# Mutating a minibinder against a RidA family protein

The target was a RidA family protein from Actinomycetes.

Target sequence: MARITKVTNAPAPSGRYSHAIVANGLIFCAGQGSKDPDTWVEAGLDLDEDGTIVGYDIRVQARGCFRNLSSVLASAGAGLDDVVEVNVYLVDMNDFAAMNEVFAEVFPDVQPVRTTIGVAGLPGRNFIEIRAVAVAPKPGEEQR

Starting minibinder sequence: VEYDIDVELKYEEGFGYWAIIKVTSDDEPPRTIVLFVWDPDGRLTEDEVRAEAVEYAYRMLER

This is the structural model for those sequences.
Amino acid sequence: MARITKVTNAPAPSGRYSHAIVANGLIFCAGQGSKDPDTWVEAGLDLDEDGTIVGYDIRVQARGCFRNLSSVLASAGAGLDDVVEVNVYLVDMNDFAAMNEVFAEVFPDVQPVRTTIGVAGLPGRNFIEIRAVAVAPKPGEEQR
Amino acid sequence: VEYDIDVELKYEEGFGYWAIIKVTSDDEPPRTIVLFVWDPDGRLTEDEVRAEAVEYAYRMLER
């Protein structure tokens, strides 16, 4: 079992958890929002001068989630093509069709299993969060 | 309404660009729009991304 806790180009955990755990040939990834790991601002926001949310773009937020997931996977020697399962959490199920378009963009050849559910809220200024499981590279067969 | 749009870019090799878009005008309070442009293969130039961010800002303002 390998614990991954220091992925510098993904948001640092906001609590006592790992970016990922590699166990039994699988990579169990922590949930990812759309936050920029350097500035901590979520992708796809439209903010007033006080920082209050005026609007959001779920497609941009979803792309940010997958960008952060890709960074975590890279630290384990894997990529988005190794993903076998995705859980999608939406604050507003009216965003399903737009999220689904981004999902198809990210996984044009790989078709991971998926569950999508509506939630009462997510941490930060996120309207989507994703959680994934991927296949770990065999010993000595890491990807960049 | 006439908008002044300022775009600050951060390039991330292997991922794409973050764009912080500051929108000001005489008629409305300022706004900040945050965009991420997915470009893992590095196919876009900074000028192309800046143009995309400006176009994106106008689309957000029309909503």

All structures and outcomes here were computed rather than measured, so every effect on binding should be read as a prediction.

## The binder's second and third strands

The first mutant was F15→Y, on the binder's second strand, where the phenylalanine lay against R67, S70 and S71 of a target helix. It was predicted to bind more tightly than the starting design. Tyrosine kept those helix contacts and added a hydrogen bond to target N9, while binder V34 came against target A43. The likely advantage was a hydroxyl that could reach a polar partner without sacrificing the flat ring. Y15 was carried forward.

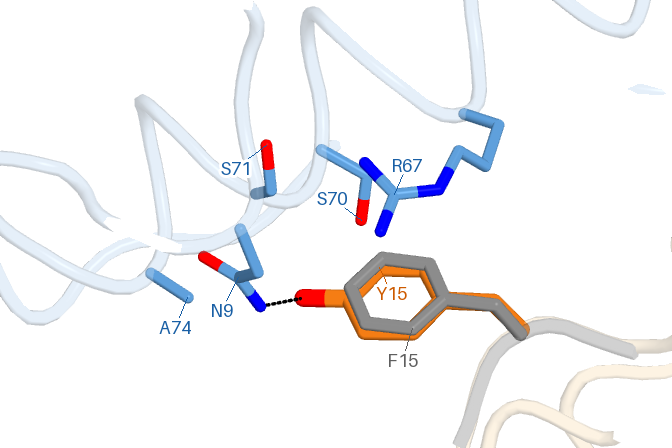
The F15→Y site, with the old side chain in gray, the new one in orange, and target residues N9, R67, S70, S71 and A74 in blue. These views use one predicted model apiece and draw its polar contacts as dashes; the discussion ignores those that don't recur across predictions.

I33→M changed a third-strand isoleucine that rested on target D46. Predicted binding was reduced relative to the best design so far, and I33 stayed. Methionine still touched D46, and binder M60 gained a contact with target Y56. However, binder W38 lost target L80, and the binder's own Y56 lost its hydrogen bond to target D57. Replacing a β-branched, strand-favoring residue with a flexible one may have shifted how the binder sat.

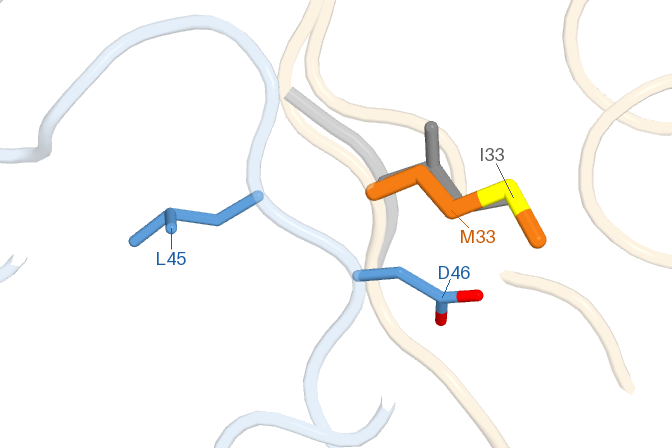
I33→M beside target residues L45 and D46.

Farther along that strand, W38→S replaced a tryptophan nestled against target F66, R67 and L80. This mutant was far inferior by the score and was dropped. No reliable model of the complex emerged, so there were no new contacts to inspect. Serine was presumably too small and polar to cover the largely hydrophobic patch beneath the indole.

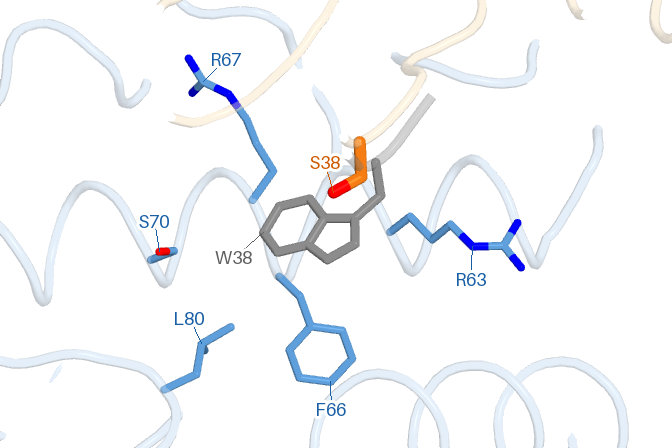
W38→S among target residues R63, F66, R67, S70 and L80.

## Position 15 against the target helix

Y15→V put valine in place of the tyrosine that bonded to target N9 and lay across R67, S70 and S71. Predicted binding was greatly reduced, and tyrosine was kept. The binder could not be placed with confidence. Although valine suits a strand, it probably lacked the reach and flat face needed to meet the helix.

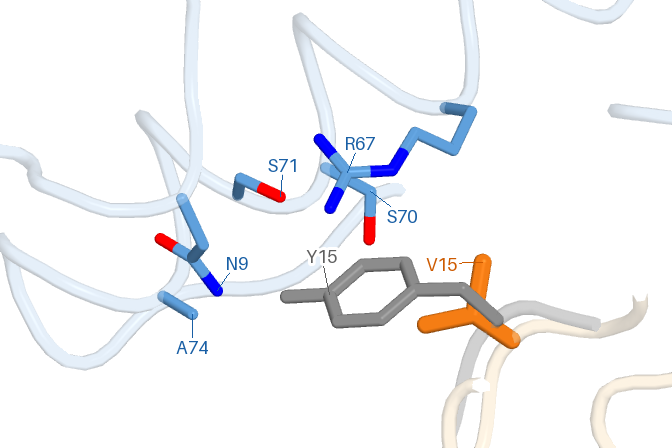
Y15→V with target N9 and helix residues R67, S70, S71 and A74.

Y15→I exchanged the same tyrosine, with its N9 bond and helix contacts, for isoleucine. The mutant was predicted to bind far more weakly and was set aside. Its position on the target was also uncertain. Since phenylalanine had been accommodated here, the result suggested that ring shape mattered more than hydrophobicity alone.

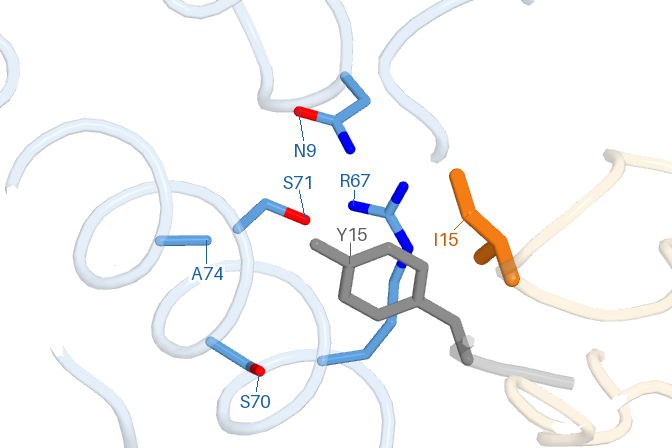
Y15→I near target residues N9, R67, S70 and S71.

Y15→G removed altogether the side chain that spanned target N9, R67, S70 and S71. By the score it was far inferior, so Y15 again remained. No dependable bound arrangement was found. Glycine offered nothing to lay against the helix, and its backbone freedom may also have loosened the binder's strand.

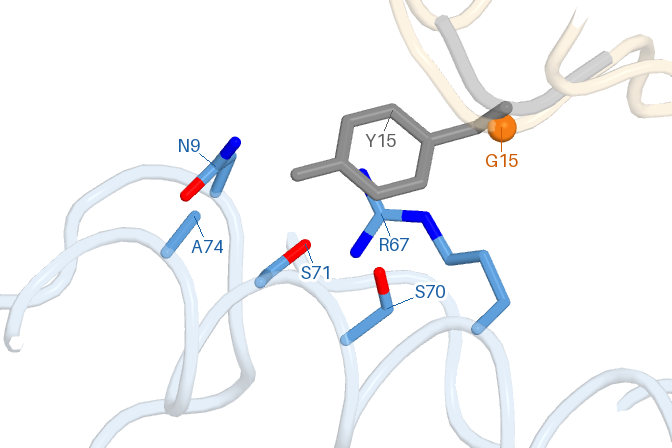
Y15→G opposite target residues N9, R67, S70 and S71.

## Contacts with the target's loops

E12→N altered a first-strand glutamate that formed a salt bridge with target R67 but also sat near the like charges of target D36 and D38. Predicted binding was sharply reduced, and E12 was retained. The modeled complex was too uncertain to interpret. A neutral amide should have eased any repulsion, so the charge and reach needed to pair with R67 probably counted for more.

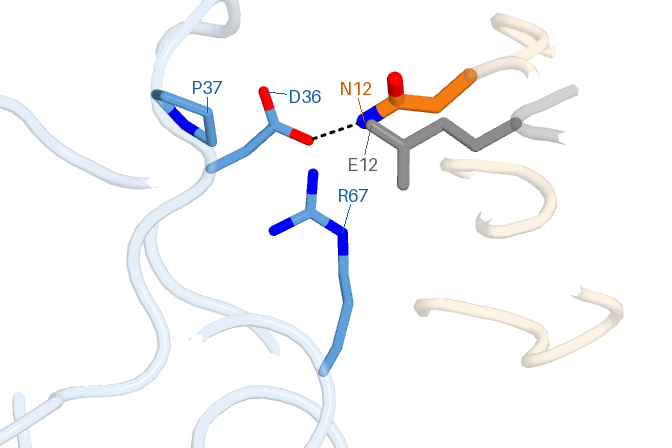
E12→N with target residues D36, P37 and R67.

P30→M fell in the binder loop leading into the third strand, where proline leaned on target E49 and shared a main-chain hydrogen bond with it. This mutant was predicted to bind much more weakly and was discarded. It gave no trustworthy placement. Proline restricts the backbone, and that stiffness may have lined up the following strand with its partner in the target.

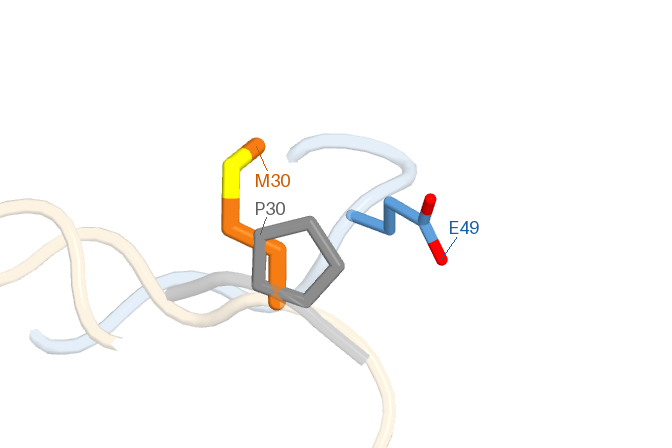
P30→M next to target residue E49.

On the second strand, W18→Y replaced a tryptophan that touched target loop residues K35, D36 and A43. The result was far inferior by the score, leaving W18 in place. How the tyrosine would sit could not be established. Its single ring may have been too small to bridge the loop surface that the indole covered.

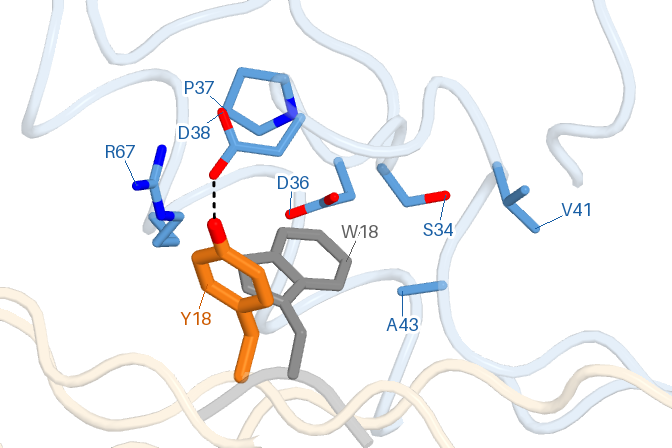
W18→Y amid target residues including D36, P37, V41, A43 and R67.

## The binder's helix and the patch around target F66

Y56→R changed a tyrosine on the binder's helix that hydrogen-bonded to target D57 and rested against both D57 and V60. Predicted binding was greatly reduced, and the mutation was not kept. Arginine might in principle have paired with D57, but no convincing complex was obtained. A flexible, charged chain was probably a poor substitute for a ring beside the nonpolar V60.

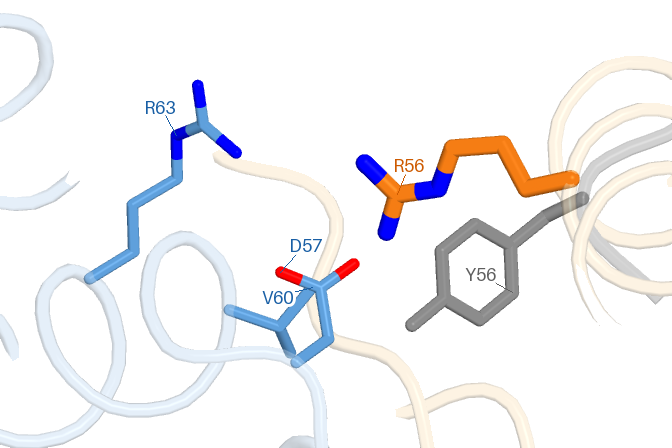
Y56→R, with the mutant laid onto the earlier design's pose, near target D57, V60 and R63.

W38→Y put a different aromatic in place of the indole that met target F66, R67 and L80. It was predicted to bind far more weakly, so tryptophan stayed. The binding mode was left unresolved. Taken with the serine result, this suggested that the patch called for tryptophan's broad surface and that simply having a ring was insufficient.

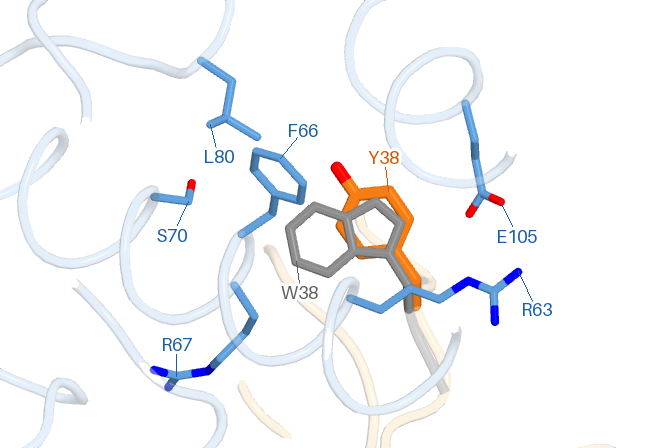
W38→Y with target residues including F66, R67, L80 and E105.

W38→E introduced a negative charge at that same contact with target F66, R67 and L80. This mutant was far inferior by the score and was also abandoned. It yielded no reliable structure for the pair. Any attraction to R67 apparently could not repay the loss of the indole and the cost of a carboxylate beside hydrophobic side chains.

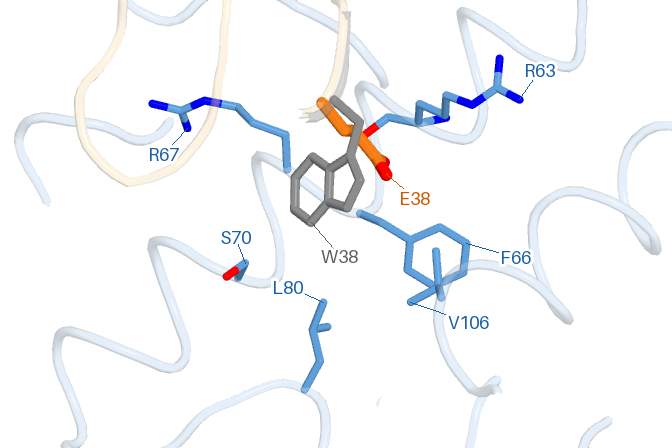
W38→E, superposed on the earlier design's pose, with target residues including F66, R67, L80 and V106.

## The acidic pair on the target loop

K10→N replaced the first-strand lysine that formed salt bridges with target D36 and D38. Predicted binding was severely reduced, and asparagine was not adopted. The prediction did not settle on a credible complex. Being short and neutral, asparagine could not supply those salt bridges, and it may have left the acidic pair less shielded from binder E12.

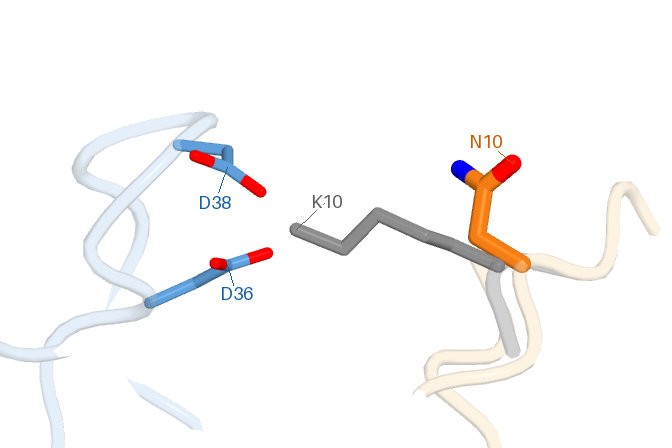
K10→N facing target residues D36 and D38.

K10→R swapped that lysine, paired with target D36 and D38, for arginine. The mutant was superior by the score and became the best design so far, now carrying R10 and Y15. Arginine preserved both salt bridges and also packed against D38. Its longer side chain and broad guanidinium group probably fitted the neighboring carboxylates better while supplying the same positive charge.

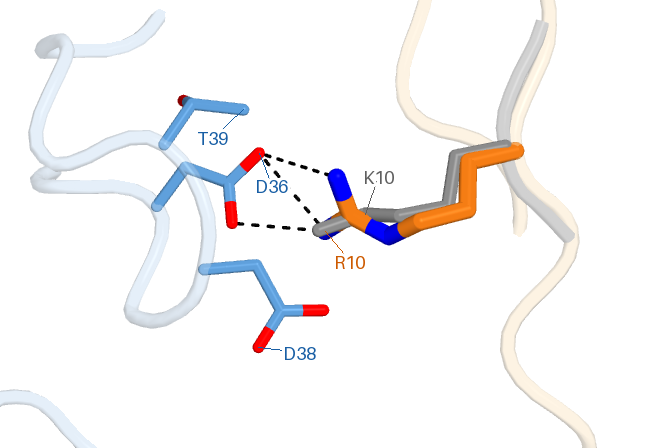
K10→R with target residues D36, D38 and T39.

## The middle of the binder's third strand

F36→L changed a phenylalanine that lay on R63 and R67 of the target helix. It was predicted to bind more weakly, and F36 was retained. Leucine touched the same arginines, so the contacts alone did not explain the difference. One possibility was that a flat ring suited arginine better, through stacking or cation–π attraction.

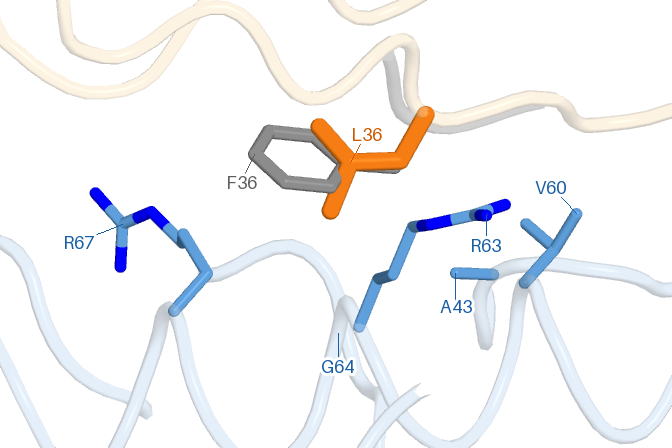
F36→L among target residues A43, V60, R63, G64 and R67.

V34→S replaced a valine that touched target V41 while its backbone paired with G44 and L45 of a target strand. Predicted binding was improved, and the mutation was kept. Serine maintained the strand pairing, contacted target A43 and made side-chain hydrogen bonds to the backbone of E42, G44 and L45. Nearby, binder I20 took over the contact with V41, and binder W18 gave up A43 while picking up target P37 and regaining K35. The small hydroxyl likely satisfied main-chain groups that valine could not, and may have given its neighbors room to settle.

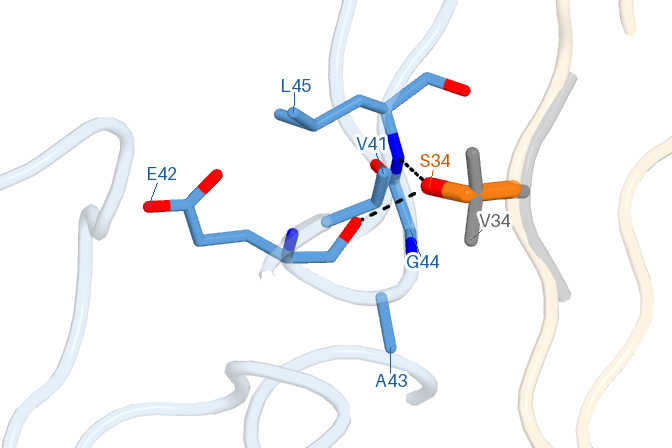
V34→S alongside target residues V41, E42, A43, G44 and L45.

## The interface as a whole

The best design overall was K10→R + F15→Y + V34→S. It was predicted to bind far more tightly than the starting design, and its interface was modeled with confidence.

Final sequence: VEYDIDVELRYEEGYGYWAIIKVTSDDEPPRTISLFVWDPDGRLTEDEVRAEAVEYAYRMLER

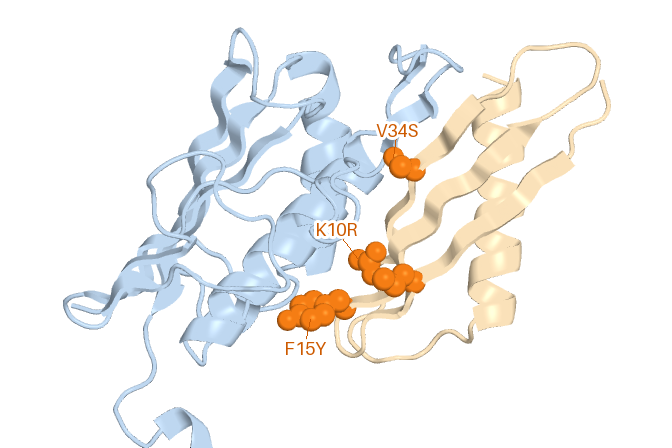
The whole final complex, with the target in pale blue, the binder in pale orange and the side chains that differ from the start as orange spheres.

The predictions favored a binder whose third strand paired with the target's, through main-chain bonds from binder T32 and S34 to target G44, L45 and L47. Along this edge they preferred proline at binder position 30, isoleucine over methionine at 33, and a small hydroxyl side chain at 34. Binder R31, L35 and M60 also touched the target, but their preferences went untested.

Around that strand, the predictions favored aromatic side chains on the binder: tryptophan at 38 for the target's F66 and L80 patch, tryptophan at 18 for its loop, phenylalanine at 36 for its helix arginines, and tyrosine at 56 for D57 and V60. Position 15 did best with tyrosine. Its bond to target N9 was absent from the final model, whereas the ring's contacts with the helix persisted.

The favored charges were complementary, with a cation at binder position 10, preferably arginine, facing target D36 and D38, and glutamate at 12 facing target R67. The changes to avoid, by these predictions, were neutralizing either charge, giving up the loop proline, and exchanging the interface aromatics for smaller, aliphatic or charged residues, even in a swap as mild as tryptophan to tyrosine.